Interviewer: The target is the regulatory protein VirG from Hyphomicrobiales, possibly a single domain of it: MALEAAGEEIIGFEDWKLNLSRRQLLDPEGVEVELTTGEFDMLTTFARHAGRVLTRDVLMELTRGRNLEAFDRTIDAQIVRLRRKIETDPKKPQFIKAVRGVGYVFTAKLD

The starting nanobody, numbered sequentially along its chain, is: EVQLVESGGGQVETGGSLRLSCQASGSISSLNLMAWFRQRPGKEREFVATILIKSNALTYGSSVKGRFTISRDNAKSTVYLQMNSLKPEDTAVYYCYALDDDSDSWGQGTQVTVSS

In silico complex, binder last:
């Protein structure tokens, strides 16, 4: 088992670096992209479950409800905001895609 | 928009095996994801297995992991679901699903019935 250097845990996807230890996201050019706590927790959940189709209820459970100040529309709102920060074209998302009538799936290629 | 045609459904005894096929109307190599979902009686549609096309990563629902295998044949534009050690609770309509940049597509579904 390989150890994380200096205690850092990093998830890479499509040349992005999601540093769980520092709670920091770097884009492919190494530039920090600022995320709210809720956005960071949401992205982390997706990256840990790449390829799994997650319902809104499961997303709420996995984020422990912290990024929801109200009901189900808050999940959708967080996803819209996250897409605006990580998708090249938020109208044609490549990482966080909707499965209509079911939920969402992270389709990014993990490094 | 890709069109999906499922086949291979039917009735099988507990412990048996069945192989579902899903043929796409065009190349699957440029899609984001292909998947199988199912809708069991009285339940909502749930994911069964996915294949991420870019990475060839495979993901399974917890109730089917170890028993079901998703695979593909790009030359035939086809995705398969090999279902082994079938149980009555696997009885459902199984749907093929394709996800692209702009849209998603569902097959019409194929019934799988597992008798005790």
């Amino acid at each position: 088992m390989a150890l994380e250097a200096a205690g850092e845990e990093i998830i890479g996807f499509e040349d992005w670096k999601l540093n769980l230890s520092r709670r920091q996201l770097l884009d492919p050019e190494g530039v920090e992209v600022e995320l709210t706590t809720g956005e960071f927790d949401m992205l982390t959940t997706f990256a840990r479950h790449a390829g799994r189709v997650l319902t809104r209820d499961v997303l709420m459970e996995l984020t422990r409800g912290r990024n929801l100040e109200a009901f189900d529309r808050t999940i959708d709102a967080q996803i819209v905001r996250l897409r605006r920060k990580i998708e090249t074209d938020p109208k044609k998302p490549q990482f966080i895609k909707a499965v209509r009538g079911v939920g969402y799936v992270f389709t990014a290629k993990l490094d | 928009e890709v069109q999906l045609v499922e086949s291979g459904g039917g009735q099988v005894e507990t412990g048996g095996s069945l192989r579902l096929s899903c043929q796409a109307s065009g190349s699957i190599s440029s899609l984001n994801l292909m998947a199988w979902f199912r809708q069991r009686p009285g339940k909502e549609r749930e994911f069964v297995a996915t294949i991420l096309i870019k990475s060839n990563a495979l993901t399974y629902g917890s109730s089917v992991k170890g028993r079901f295998t998703i695979s593909r044949d790009n030359a035939k534009s086809t995705v398969y679901l090999q279902m082994n050690s079938l149980k009555p609770e696997d009885t459902a309509v199984y749907y093929c699903y394709a996800l692209d940049d702009d849209s998603d597509s569902w097959g019409q579904g194929t019934q799988v019935t597992v008798s005790s």

Designer: All structures and binding effects here are computed; none of these binders has been made or measured.

Interviewer: What does D100G, in the binder's CDR3, do?

Designer: It is predicted to boost binding and becomes the reference. Asp100 has a backbone hydrogen bond to the target's Lys97, which Gly100 only grazes, so the contacts don't explain the gain. Glycine may let the loop adopt a more comfortable shape.

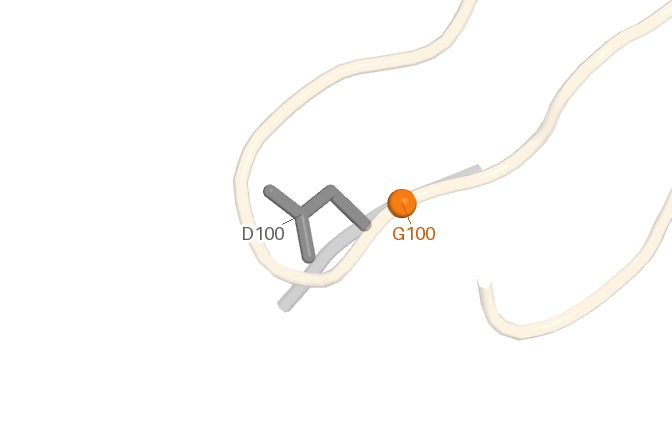
The D100G site, with no target residue near enough to draw; close-ups show old side chains in gray, new ones in orange and target residues in blue. Here and below, any dashes link polar atoms that lie close in one sampled model; a bond that most other predictions lack is treated as absent in the text.

Interviewer: And D104E, further along CDR3?

Designer: Predicted binding is stronger, so this mutation stays too. Both acids pack against the target's Arg100, form a salt bridge with it and hydrogen-bond to its backbone. Glutamate's extra carbon may let it reach that loop with less strain.

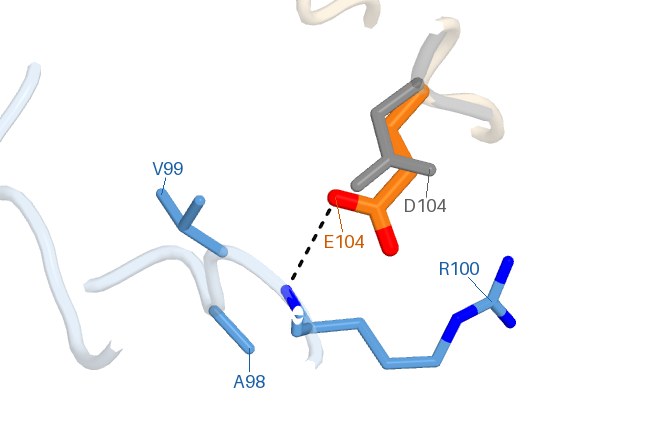
D104E beside the target's Ala98, Val99 and Arg100.

Interviewer: What about L33N in CDR1, with D101A and E104R in CDR3?

Designer: That candidate ranks far lower, with no reliable placement on the target. In the reference, Leu33 rests on the target's Val105, Asp101 makes a backbone hydrogen bond to its Lys97, and Glu104 pairs with its Arg100. A polar group at a hydrophobic contact or a reversed charge could each hurt, but their effects can't be separated here.

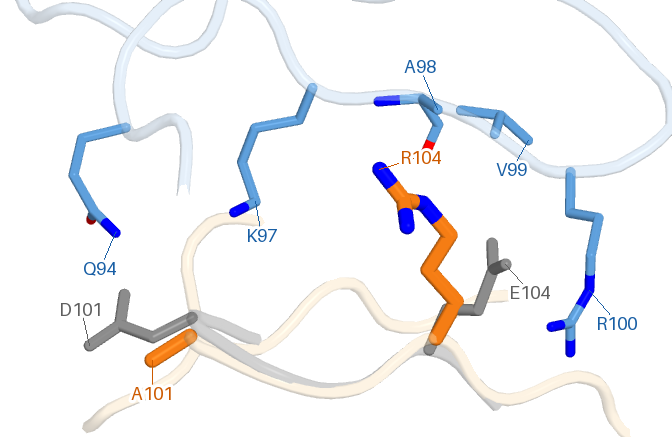
E104R and D101A, laid onto the reference pose, near the target's Gln94, Lys97 and Arg100.

Interviewer: How does L33A fare alone?

Designer: It is predicted to diminish binding. Leucine reaches Val105 on a target strand, while alanine makes no lasting contact. A methyl group seems too short to span the gap.

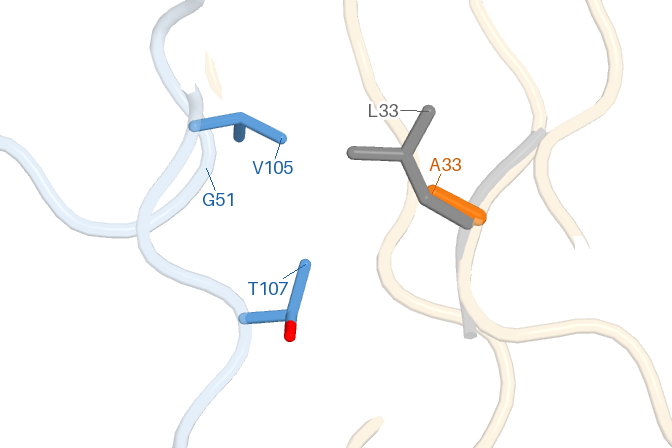
L33A with the target's Gly51, Val105 and Thr107.

Interviewer: Suppose L52I in CDR2 joins Y97F and L99K in CDR3?

Designer: Predicted binding is much weaker. Each new residue keeps its partners on the target: Ile52 has Gly51 and Thr107, Phe97 has Val99, and Lys99 has Lys97. The binder's Glu104 gains packing on the target's Val99, while Asp101 loses its backbone hydrogen bond. Repulsion between the two lysines is plausible, though nothing isolates it.

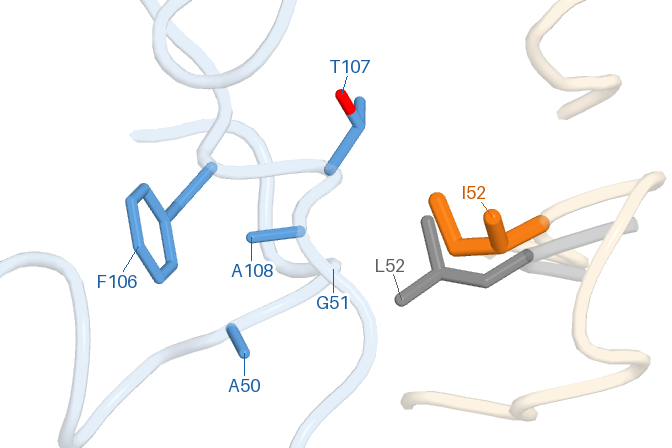
L52I among the target's Ala50, Gly51 and Thr107.

Interviewer: What comes of L33M, A57I and D101Y, one in each CDR?

Designer: The candidate ranks higher and is the new reference. Met33 keeps the contact with the target's Val105, and Ile57 reaches its Leu110, where alanine had no steady partner. Tyr101 retains the backbone hydrogen bond to the target's Lys97 and adds both packing and a backbone bond with its Gln94.

Elsewhere, the binder's Leu52 meets the target's Ala50, Thr59 bonds to the target's Gly51 backbone, and Asp102 packs on the target's Lys92, although Glu104 stops packing on its Arg100. Broader coverage probably helps, but the credit belongs to the set.

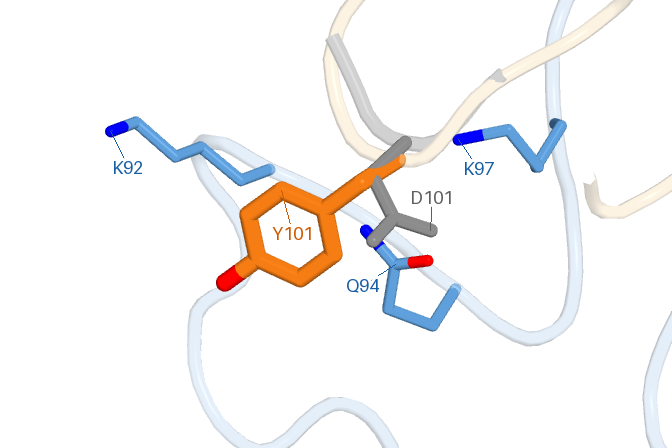
D101Y beside the target's Lys92, Gln94 and Lys97.

Interviewer: What if that CDR2 isoleucine changes, with I57T?

Designer: Predicted binding is about the same, and Ile57 stays. The smaller, more polar threonine gives up the target's Leu110 and only brushes its Ala50. The hydrophobic contact with Leu110 therefore looks dispensable.

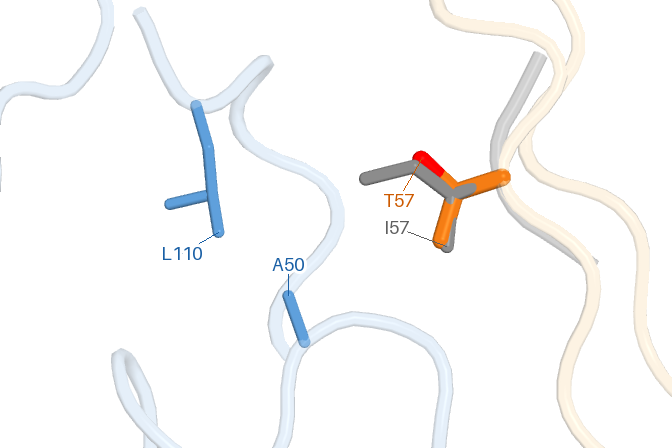
I57T with the target's Ala50 and Leu110.

Interviewer: And Y101F?

Designer: The ranking hardly moves, so the reference keeps tyrosine. Phenylalanine also packs on the target's Gln94 and preserves the backbone bonds to its Gln94 and Lys97. Tyrosine's hydroxyl appears to add little.

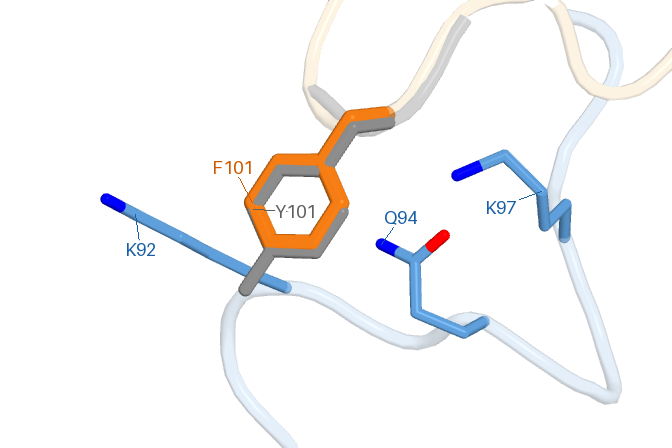
Y101F near the target's Lys92, Gln94 and Lys97.

Interviewer: What happens next door with G100K?

Designer: It is predicted to diminish binding. In the current reference, Gly100 has a backbone hydrogen bond to the target's Lys97, whereas lysine finds no stable contact. The binder also loses Asn32's packing on the target's Thr107, Tyr101's bond to its Gln94, and Asp102's salt bridge with its Lys92. A side chain here may disturb the surrounding loops.

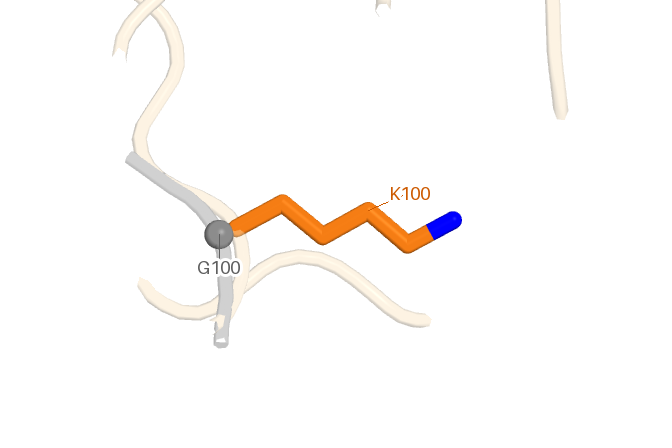
The G100K site, with no target residue close enough to draw.

Interviewer: How about E104K?

Designer: It ranks far lower. Glutamate hydrogen-bonds to the backbone of the target's Arg100, but lysine has no steady partner and the binder shifts. Its Asn32, Tyr60 and Asp102 lose contacts with the target's Lys97, Arg52 and Lys92, respectively. Lysine's side chain cannot accept a hydrogen bond, and its positive charge probably sits badly beside arginine.

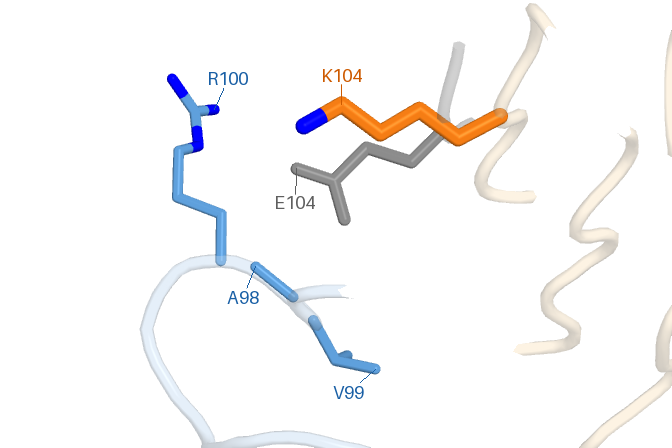
E104K beside the target's Ala98, Val99 and Arg100.

Interviewer: What do K54R and T59G in CDR2 do together with G100A?

Designer: Predicted binding is weaker. Arg54 forms a salt bridge with the target's Glu14 and packs on its Lys109, which Lys54 merely skims, and Ile57 picks up the target's Ala50. However, Gly59 gives up threonine's hydrogen bond to the target's Gly51 and most of its packing on Gly51 and Arg52. Ala100 loses the bond to the target's Lys97, Tyr60 loses its bond to Arg52, and Asp102 lets go of Lys92. The added contacts apparently fail to offset these losses.

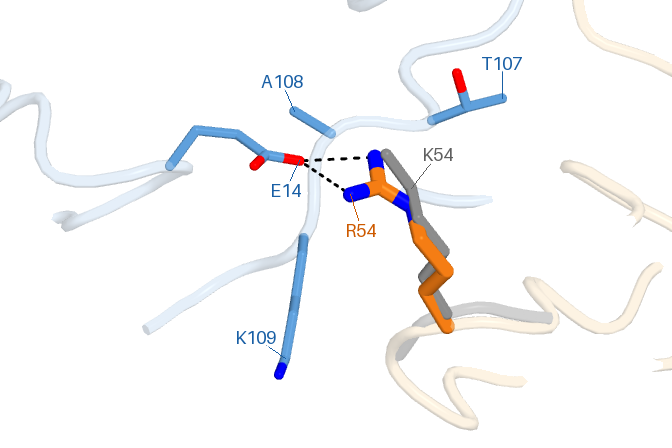
K54R with the target's Glu14, Thr107, Ala108 and Lys109.

Interviewer: Back in CDR1, what about M33Q?

Designer: Predicted binding is far weaker, and no dependable pose emerges. Glutamine is close to methionine in length, but offers a polar amide where methionine packs on the target's Val105. That suggests this spot needs hydrophobic character as well as reach.

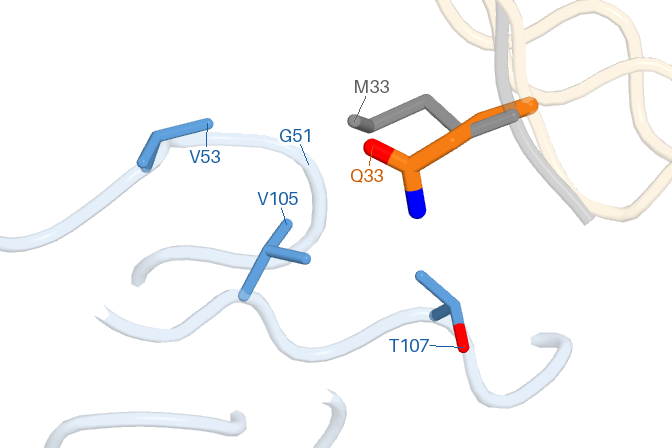
M33Q, laid onto the reference pose, near the target's Gly51, Val53, Val105 and Thr107.

Interviewer: And G100Y, Y101H and E104T, all in CDR3?

Designer: Together they rank much lower. Tyr100 and Thr104 make no steady contact, giving up the hydrogen bonds to the target's Lys97 and Arg100. His101 keeps its backbone bond to Lys97 but loses the target's Gln94. The binder's Asn32 packing and Asp102 salt bridge also go. With so much of the loop changed, no single mutation can be blamed.

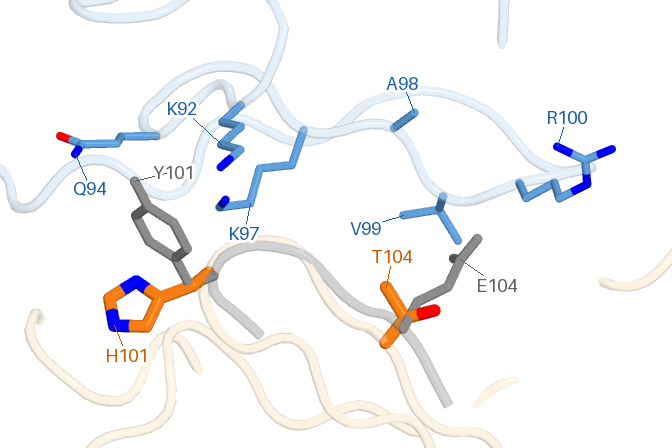
Y101H and E104T along the target's Lys92, Gln94, Lys97 and Arg100.

Interviewer: What does G100R do by itself?

Designer: It is predicted to diminish binding. Glycine's backbone bond to the target's Lys97 fades to a glancing contact, Asn32 leaves the target's Lys97 and Thr107, and Asp102 stops packing on its Lys92. Since aspartate, lysine and arginine all trail glycine, the presence of a side chain may matter more than its charge.

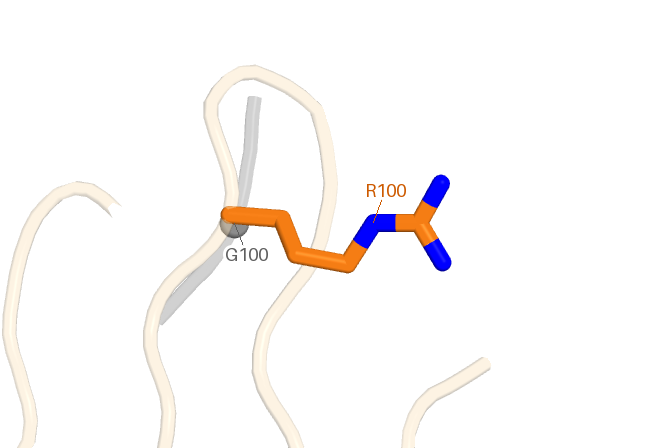
The G100R site, where no target residue lies close enough to draw.

Interviewer: Consider T59V with L99D and D102L.

Designer: The candidate ranks far lower and has no trustworthy pose. Valine lacks the hydroxyl with which Thr59 can bond to the target's Gly51 backbone. Aspartate replaces a leucine that packs on the target's Lys97, and Leu102 cannot form Asp102's salt bridge with its Lys92. Any of these might contribute.

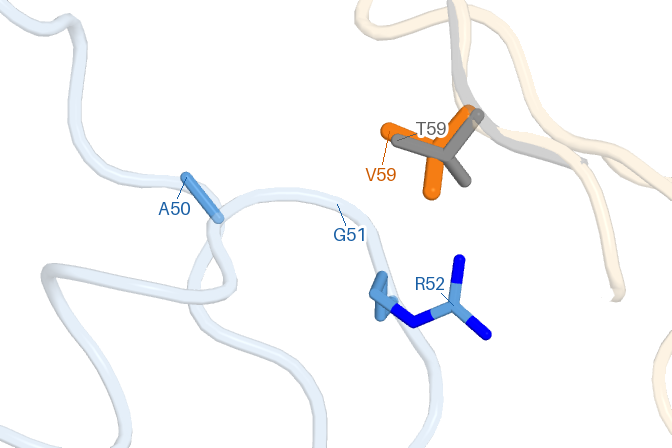
T59V, laid onto the reference pose, beside the target's Ala50, Gly51 and Arg52.

Interviewer: How do Y97T, Y101R and D102E compare with the reference?

Designer: Predicted binding is weaker. Arg101 and Glu102 preserve their predecessors' contacts, and Glu104 gains packing on the target's Val99 and Arg100. Thr97, though, loses the tyrosine's hold on that Val99. The missing ring is a likely cause, although Arg101 also brings positive charge near the target's lysines.

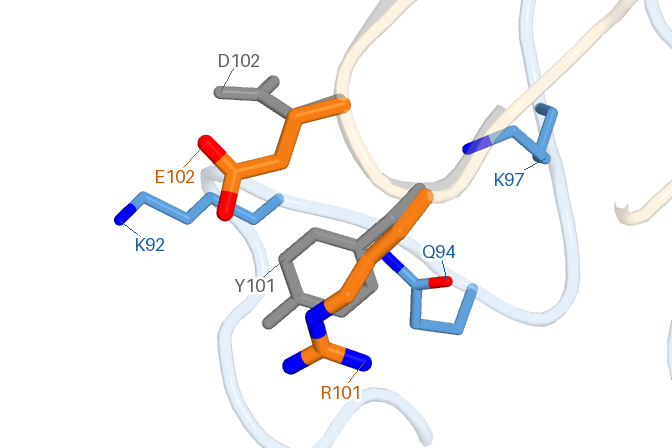
Y101R and D102E near the target's Lys92, Gln94 and Lys97.

Interviewer: And Y97F alone?

Designer: Predicted binding is essentially unchanged, and Tyr97 remains. Either ring packs on the target's Val99, so the hydroxyl seems optional. This hints that L52I or L99K drives the drop in the earlier combination, though the reference there is different.

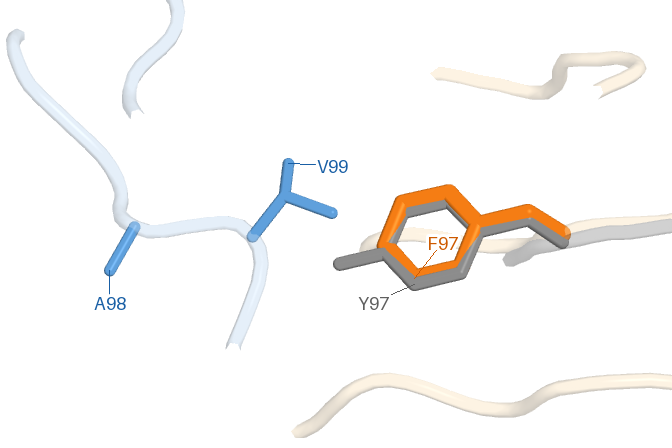
Y97F beside the target's Ala98 and Val99.

Interviewer: What about T59S, Y97Q and G100R together?

Designer: They rank much lower. Ser59 still packs on the target's Arg52 but loses its Gly51, and Gln97 scarcely reaches the target's Val99. The binder's Arg100 keeps the backbone bond to the target's Lys97 this time, yet Asp102 separates from its Lys92. G100R is unfavorable alone, and the thinner packing at binder positions 59 and 97 probably adds to the cost.

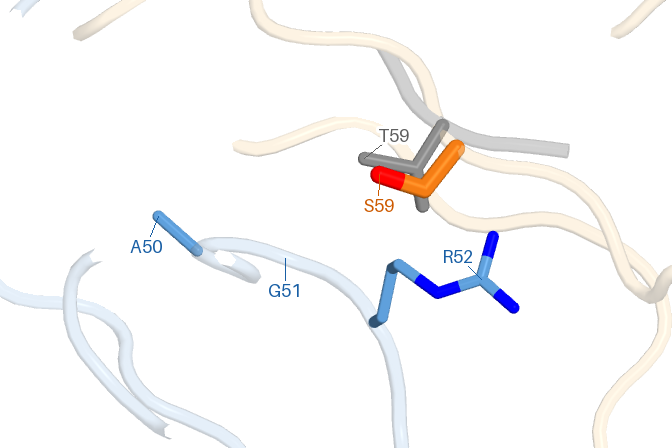
T59S with the target's Ala50, Gly51 and Arg52.

Interviewer: What is the effect of M33V?

Designer: It is predicted to diminish binding. Valine loses methionine's contact with the target's Val105 and just grazes its Thr107. Like alanine, it is hydrophobic but apparently too short.

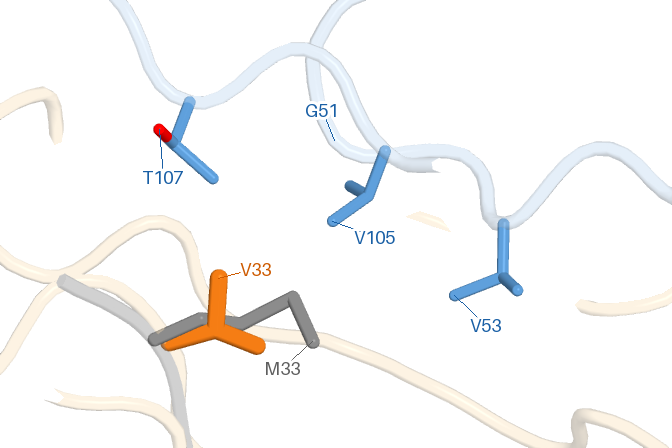
M33V among the target's Gly51, Val53, Val105 and Thr107.

Interviewer: Which design is best overall?

Designer: The reference carrying L33M, A57I, D100G, D101Y and D104E. It ranks far higher than the start and has a confidently predicted interface. Its sequence is: EVQLVESGGGQVETGGSLRLSCQASGSISSLNMMAWFRQRPGKEREFVATILIKSNILTYGSSVKGRFTISRDNAKSTVYLQMNSLKPEDTAVYYCYALGYDSESWGQGTQVTVSS

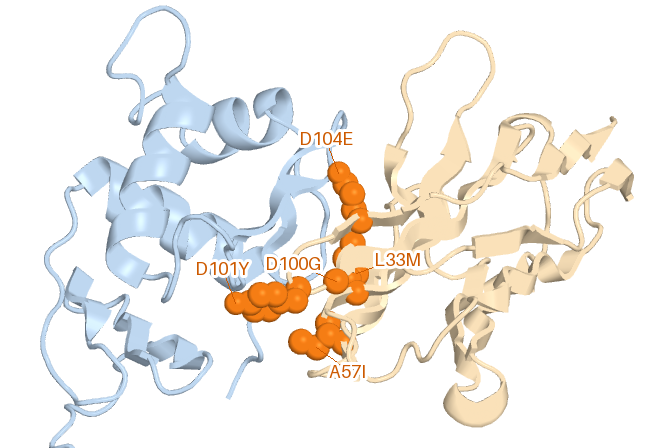
The whole final complex, with the target pale blue, the binder pale orange and side chains that differ from the start as orange spheres.

Interviewer: So what does this target want from a binder?

Designer: The predictions favor hydrophobic cover for its strand valines. That means a long nonpolar side chain, methionine or leucine, at binder position 33 against the target's Val105, and an aromatic ring at 97 against its Val99. The framework's Phe37, Phe47 and Trp106 cover the target's Val53, Val99 and Val102, though no candidate varies them.

Along the target's basic stretch, the predictions favor glycine at binder position 100, tyrosine or phenylalanine at 101 beside the target's Gln94, and glutamate at 104 by its Arg100. An acid at binder position 102 facing the target's Lys92, Leu99 against its Lys97, and Leu52 and Thr59 by its Gly51 also look worth keeping, but that evidence comes only from combined mutations. Binder position 57 accepts isoleucine or threonine.

The changes to avoid, according to the predictions, are short or polar side chains at binder position 33, bulk at 100 and positive charge at 104.